Student: The target is a type II toxin-antitoxin system RelE/ParE family toxin from Sphingomonas.

Target sequence: MTKILIFVTSLRTTAAARADIRNIRSYSKTAFGPQLARDYLDGLAAAFDRIAAKPQVGHPEAALGDLIRSVKYRSHRIYYRVEGDGILVVRVLRHARDRPSTVGSSQ

Starting nanobody, numbered sequentially along the chain: EVQLVESGGGLVQPGGSLTLSCAASGFTVGTNAMAWYRQAPGKKRELVAFIDRNGNIDYMDSVKGRFTISRDNAKNSVYLQMNSLRAEDTAVYYCAALLISRGSLSWGQGTLVTVSS

Computed backbone of the complex, before any changes:
Amino acid sequence: MTKILIFVTSLRTTAAARADIRNIRSYSKTAFGPQLARDYLDGLAAAFDRIAAKPQVGHPEAALGDLIRSVKYRSHRIYYRVEGDGILVVRVLRHARDRPSTVGSSQ
Amino acid sequence: EVQLVESGGGLVQPGGSLTLSCAASGFTVGTNAMAWYRQAPGKKRELVAFIDRNGNIDYMDSVKGRFTISRDNAKNSVYLQMNSLRAEDTAVYYCAALLISRGSLSWGQGTLVTVSS
Repeated sequence: MTKILIFVTSLRTTAAARADIRNIRSYSKTAFGPQLARDYLDGLAAAFDRIAAKPQVGHPEAALGDLIRSVKYRSHRIYYRVEGDGILVVRVLRHARDRPSTVGSSQ
Repeated sequence: EVQLVESGGGLVQPGGSLTLSCAASGFTVGTNAMAWYRQAPGKKRELVAFIDRNGNIDYMDSVKGRFTISRDNAKNSVYLQMNSLRAEDTAVYYCAALLISRGSLSWGQGTLVTVSS
């Protein structure tokens, strides 16, 4: 019964994702000042909370891998993998301007 | 050590009300995302109610207007007020702490809610 935990038990980040987050913090602080940078990162952290709470909320990214999903947060997109009872955030990248969208939000 | 202790489950008639409680220790409820999940026999677990670290709340569609998640930072506790209960609300309800900064999610052992005549 030990592996019948039906719930996510971890959310981890890759070294690349942690670097992405540090770059976002550094850029935001320089470009917009420490308060707006903090607000942006607080919202990013809340987006991670939402992914952990309901991993299926993300858009499937089949071209990147069967288990890869993504969610948009402001000007960034969070890419994550669902691995059994764990979630691995793999990247946090600026939103692609030319990315196709079914709702016509891309250029 | 993180602990989540649920209470308040039981047998209730359709249309009735029940309040679930989750007493937390080892972390601060007010600065972390908290959630209630449920699982009925033979069904997948589902997110019922969620409050993120910034206080924003979301509910599954079938419980909107009937269930309310809240927290009491002084008691370090989270609640789920369940009104207008229906038979399909019968499940084991789990409290969860989404401790993302620690890389982990912690779960209670669950409390059974049975809605039956």

Tutor: All the structures and outcomes here are computed predictions, and none has been checked by experiment.

Student: What does G103W do to the nanobody?

Tutor: It ranks far lower than the start. G103, in CDR3, makes a backbone-to-backbone hydrogen bond with target L11, and with tryptophan there the complex cannot be modelled reliably. The large ring may be hard to fit where the two chains run so close.

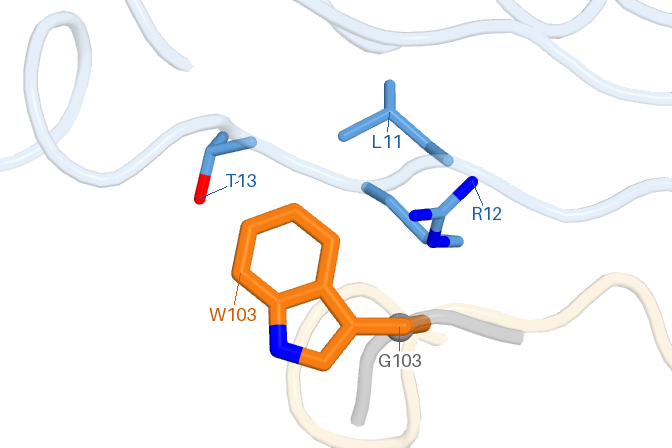
G103W beside target L11, R12 and T13, with the old side chain in gray, the new one in orange and target residues in blue. Each close-up shows one of several predicted models, with close polar atoms joined by dashes; the text follows the consensus of the predictions, so the two can differ.

Student: What about F50Y+R53Y in CDR2?

Tutor: This mutant is a much poorer predicted binder. F50 lies against target D49, R50 and A53, while R53 touches target A45 and holds D49 through a salt bridge and a backbone hydrogen bond. The mutant has no dependable placement. Losing the positive charge is a plausible cause, though the added hydroxyl at 50 could also matter.

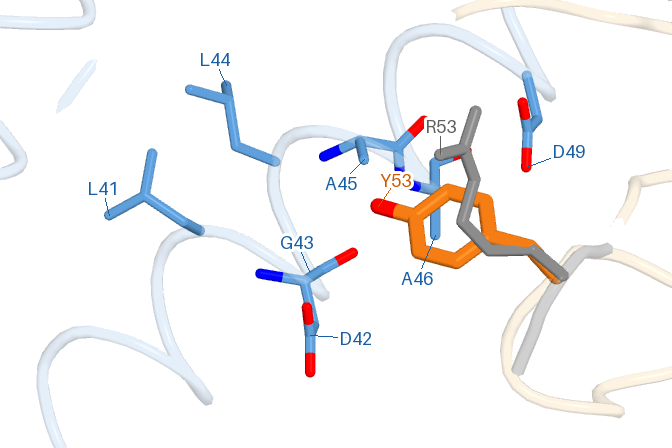
R53Y laid onto the earlier design's pose, near target D42, A45, A46 and D49.

Student: And D58E, which keeps its charge?

Tutor: It is far inferior by the score. D58 in CDR2 only grazes target R50, and the longer glutamate reaches it to form a salt bridge. However, binder R53 loses its backbone hydrogen bond to target D49, and binder L105 comes away from target A52. Those losses may outweigh the new pairing.

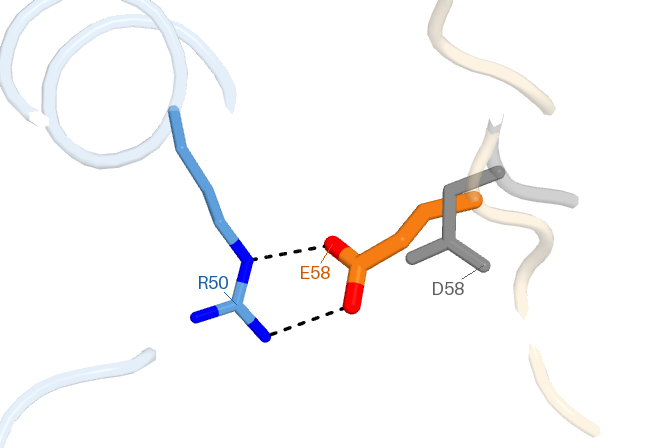
D58E and target R50.

Student: How does R53S+N54K fare?

Tutor: It ranks much lower. The mutations replace both the arginine paired with target D49 and the asparagine that hydrogen-bonds to the backbone of target D42, and no trustworthy complex emerges. A positive charge one position along apparently cannot stand in for that arrangement.

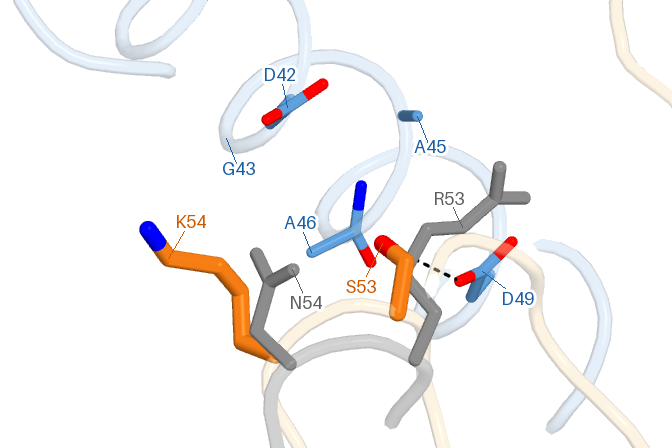
R53S+N54K with target D42, G43, A45, A46 and D49.

Student: What happens with L98F in CDR3?

Tutor: It is expected to hurt. Leucine rests on D49, A52 and A53 of the target helix, whereas phenylalanine keeps only the alanines. Binder L47 also leaves target K54, and binder R53 loses its backbone hydrogen bond to target D49, so the ring may nudge the interface out of line.

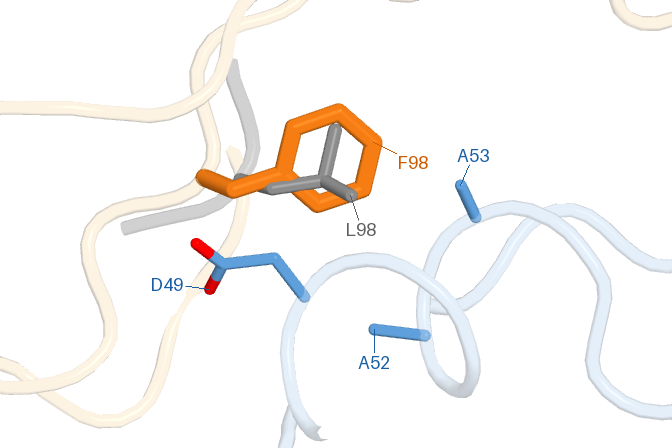
L98F against target D49, A52 and A53.

Student: And R53T alone?

Tutor: That is a far poorer predicted binder, so the start remains the running best. Threonine is short and neutral and cannot reproduce the salt bridge to target D49. No reliable pose is found, which suggests that replacing this arginine is enough to unsettle the complex.

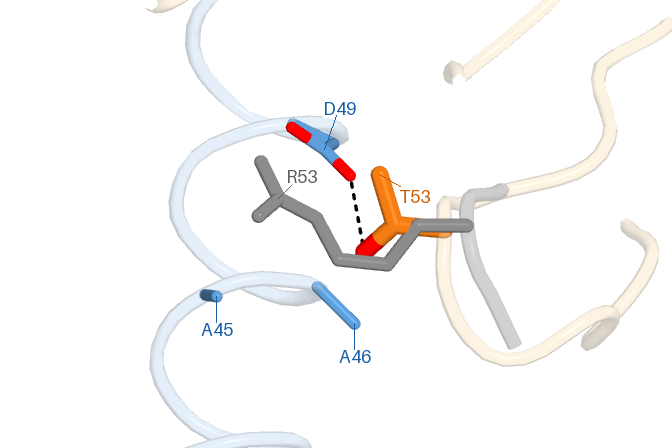
R53T near target A45, A46 and D49.

Student: What about N54L alone?

Tutor: It ranks higher and becomes the running best. The hydrogen bond to the backbone of target D42 goes, but leucine settles against target D42 and A46, and binder R53 now touches A46 too. Alanine leaves a small nonpolar patch on the helix, and covering it seems to be worth more than the polar contact.

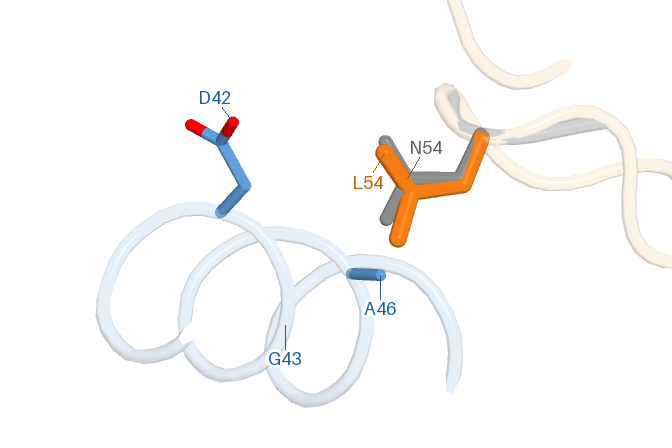
N54L with target D42, G43 and A46.

Student: With L54 in place, what does F50D+D58G do?

Tutor: It is expected to hurt badly. In the running best, F50 covers target D49, R50 and A53, and D58 forms a salt bridge with target R50. The mutant gives up both side chains, puts a negative charge near target D49 and cannot be placed with confidence. The effects of the two mutations cannot be separated.

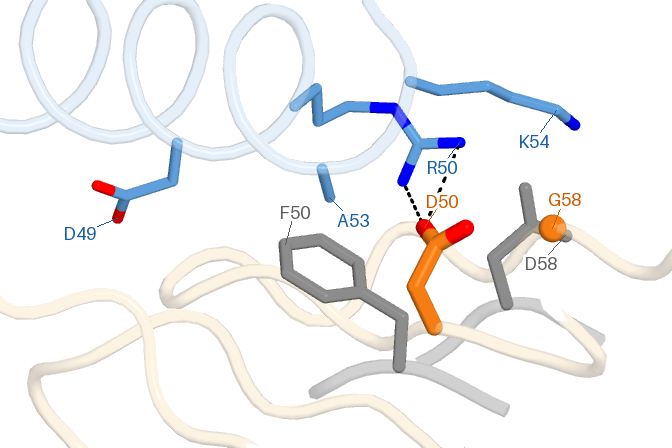
F50D+D58G beside target D49, R50, A53 and K54.

Student: And D52S?

Tutor: It ranks far lower. D52 in CDR2 touches target A46 and forms a salt bridge with target R50. Serine has less reach and no charge, which may explain why the prediction settles on no clear arrangement.

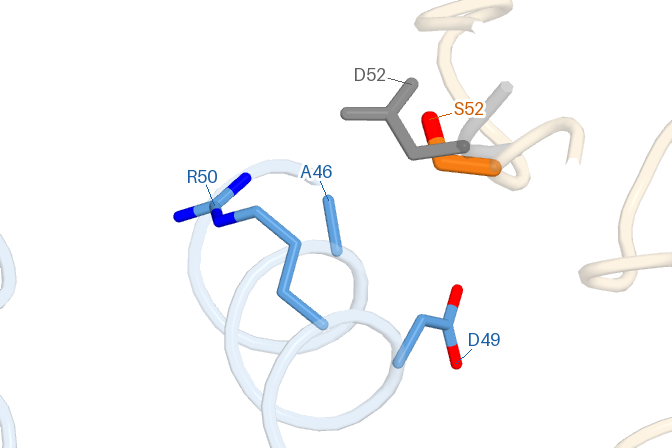
D52S with target A46, D49 and R50.

Student: How about I100R+G103H in CDR3?

Tutor: This pair is inferior by the score. I100 lies against target L11 and D49, but arginine finds no lasting partner. H103 keeps the backbone pairing with target L11 and adds a hydrogen bond to that backbone. Elsewhere, binder W107 gains a hydrogen bond to the backbone of target F7, while binder L47 and L98 both leave target A53. The lost nonpolar packing may cost more than the new bonds return.

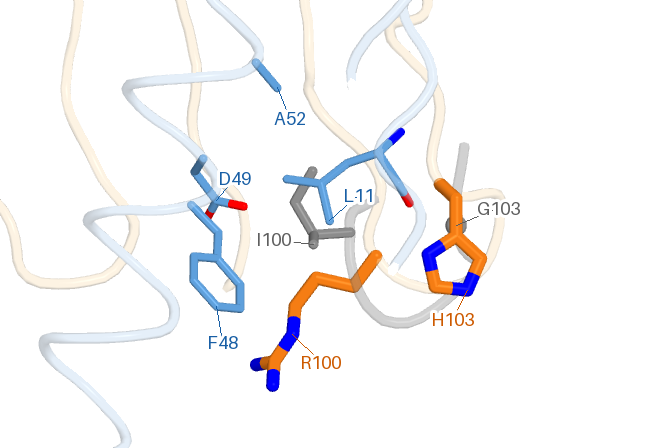
I100R+G103H near target L11, F48, D49 and A52.

Student: What does I100V do?

Tutor: It gives a better predicted binder and is carried forward with N54L. The smaller valine trades target L11 and D49 for target F48, although binder L98 loses touch with target A52. A compact hydrophobic group against that aromatic residue may simply fit this spot more comfortably.

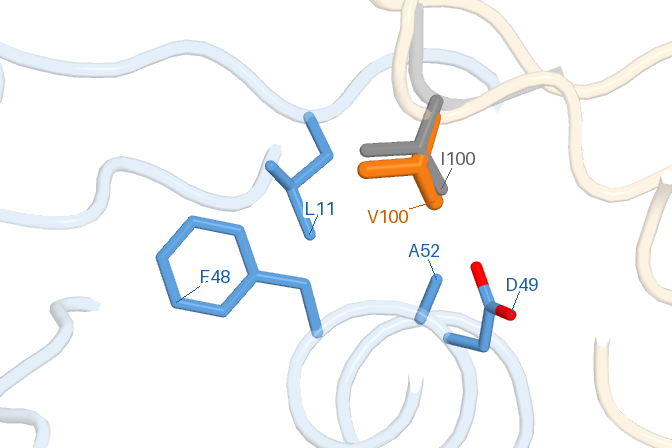
I100V among target L11, F48, D49 and A52.

Student: And D52E+L98Y on that background?

Tutor: The mutant ranks much lower. Here D52 pairs with target R50 and L98 rests on target A53. With both enlarged, the placement becomes uncertain. Crowding against the helix would agree with L98F, but either mutation could be responsible.

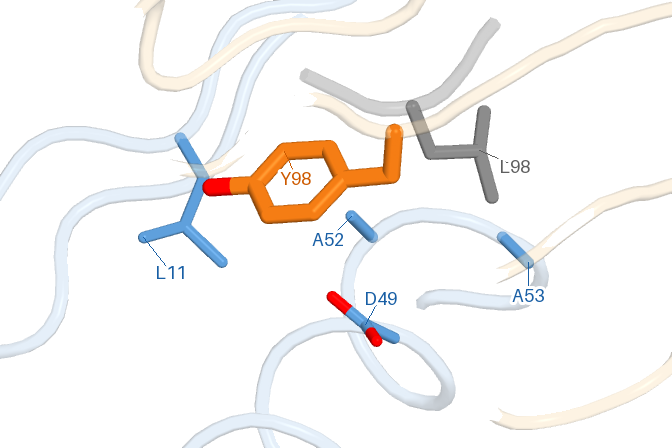
L98Y with target L11, D49, A52 and A53.

Student: What about D52Y+R53N?

Tutor: It is far inferior by the score and yields no credible complex. Binder D52 and R53 offer opposite charges to target R50 and D49 respectively, and R53 also lies along target A45, A46 and D49. Neutral replacements erase that charge match, which is a likely reason for the drop.

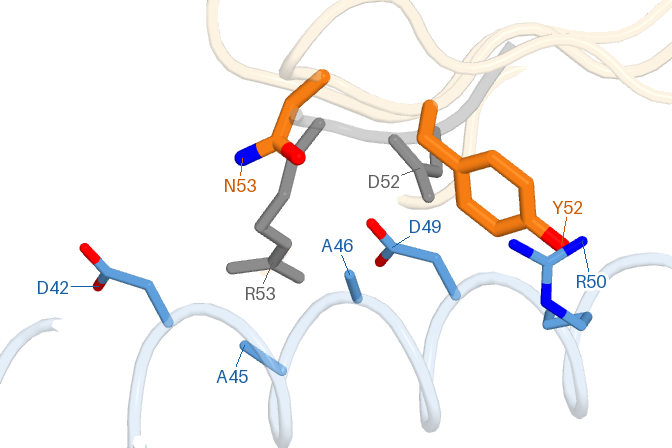
D52Y+R53N overlaid on the earlier design's pose, with target D42, A45, A46, D49 and R50.

Student: And reversing the charge with R53E?

Tutor: That is expected to hurt greatly. An acid replaces the arginine that paired with acidic target D49, and the model finds no firm pose. Repulsion may contribute, but neutral threonine also fares badly, so the simpler inference is that arginine's charge and reach are missed.

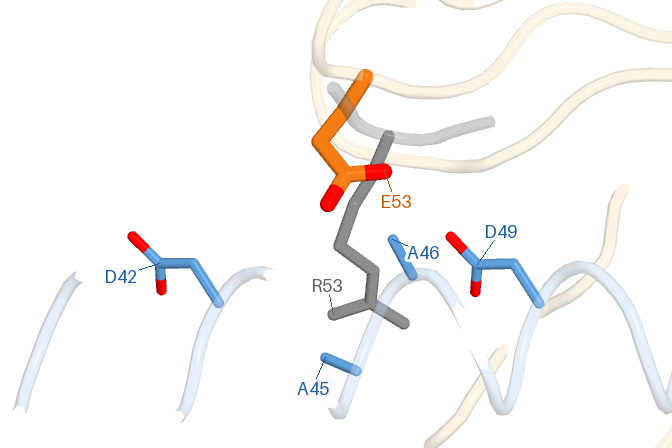
R53E superimposed on the earlier design's pose, near target D42, A45, A46 and D49.

Student: What does L105V do in CDR3?

Tutor: It ranks about level, and the running best keeps its leucine. Valine preserves the backbone pairing with target T9 and the packing against V8 and T9, but no longer reaches target S10 or A52. Binder L47 also slips off target A53. Those contacts appear dispensable here, perhaps because the backbone pairing survives.

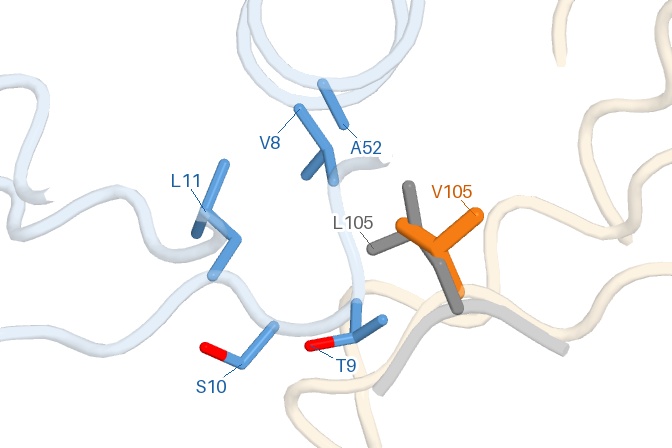
L105V alongside target V8, T9, S10, L11 and A52.

Student: How does A33G+D58E fare?

Tutor: It is superior by the score and becomes the running best. A33 in CDR1 sits against target D49, which glycine hardly reaches. D58 only brushes target R50 at this stage, whereas E58 lies against it and forms a salt bridge. Binder L98 regains target D49 and A52, while binder L47 loses target A53.

D58E alone ranks far lower in the starting design, so context matters. Removing the methyl group at 33 may let the helix settle differently, but L54 and V100 are also present now, and no mutant isolates A33G.

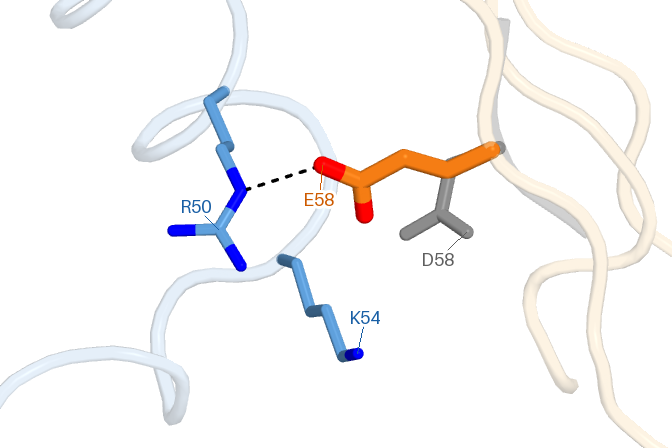
D58E with target R50 and K54.

Student: And D52N from there?

Tutor: It is a much poorer predicted binder, with no convincing placement. In the running best, D52 touches target A46 and D49 but shows no salt bridge, so its contacts do not explain why a similarly sized amide costs so much. The charge may still matter near target R50.

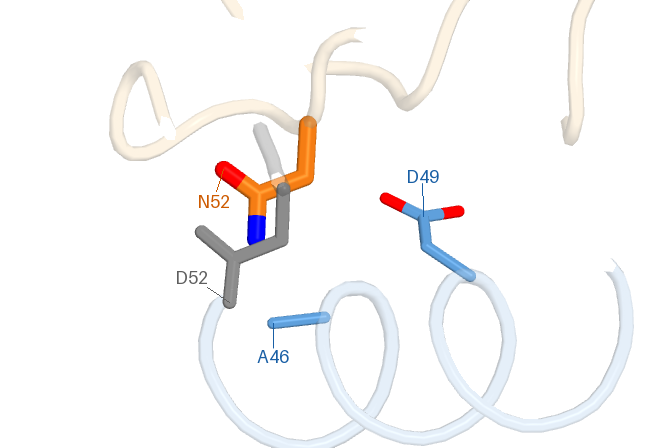
D52N beside target A46 and D49.

Student: Which design ranks highest overall?

Tutor: The one carrying A33G+N54L+D58E+I100V. It is a far better predicted binder than the start, and its interface is modelled with confidence.

Its sequence: EVQLVESGGGLVQPGGSLTLSCAASGFTVGTNGMAWYRQAPGKKRELVAFIDRLGNIEYMDSVKGRFTISRDNAKNSVYLQMNSLRAEDTAVYYCAALLVSRGSLSWGQGTLVTVSS

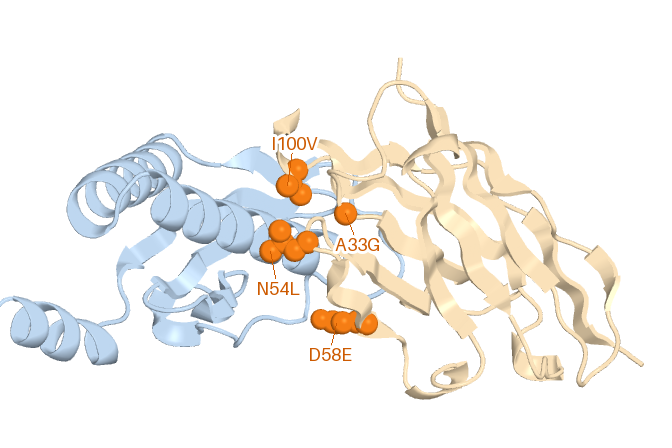
The whole final complex, with the target in pale blue, the binder in pale orange and side chains that differ from the start as orange spheres.

Student: So what does this target want from a binder?

Tutor: Along the target helix from D42 to A53, the predictions favor matched charges surrounded by snug packing. That means arginine at binder position 53 for target D49, aspartate at 52 and, in the company of G33, L54 and V100, glutamate at 58 for target R50. Binder F50 and L98 cover the helix around target D49 and A53, leucine at 54 covers target D42 and A46, and valine at 100 meets target F48.

Along target F7 to L11, the favored designs pair backbone with backbone, binder G103 with target L11 and binder 105 with target T9. Leucine and valine serve about equally at 105. The framework contributes too: binder R45 and W107 rest against target F7, W107 bonds to the backbone of target V8, and binder Y37 and L47 meet target A53 and K54 respectively.

The predictions argue against replacing binder R53 or D52, even conservatively in the case of D52N, and against aromatic rings at 98 or tryptophan at 103. Changes to F50 and arginine at 100 also rank lower, though each appears only alongside another mutation. A new salt bridge or hydrogen bond is not enough by itself to improve predicted binding, so weigh it against the contacts lost around it.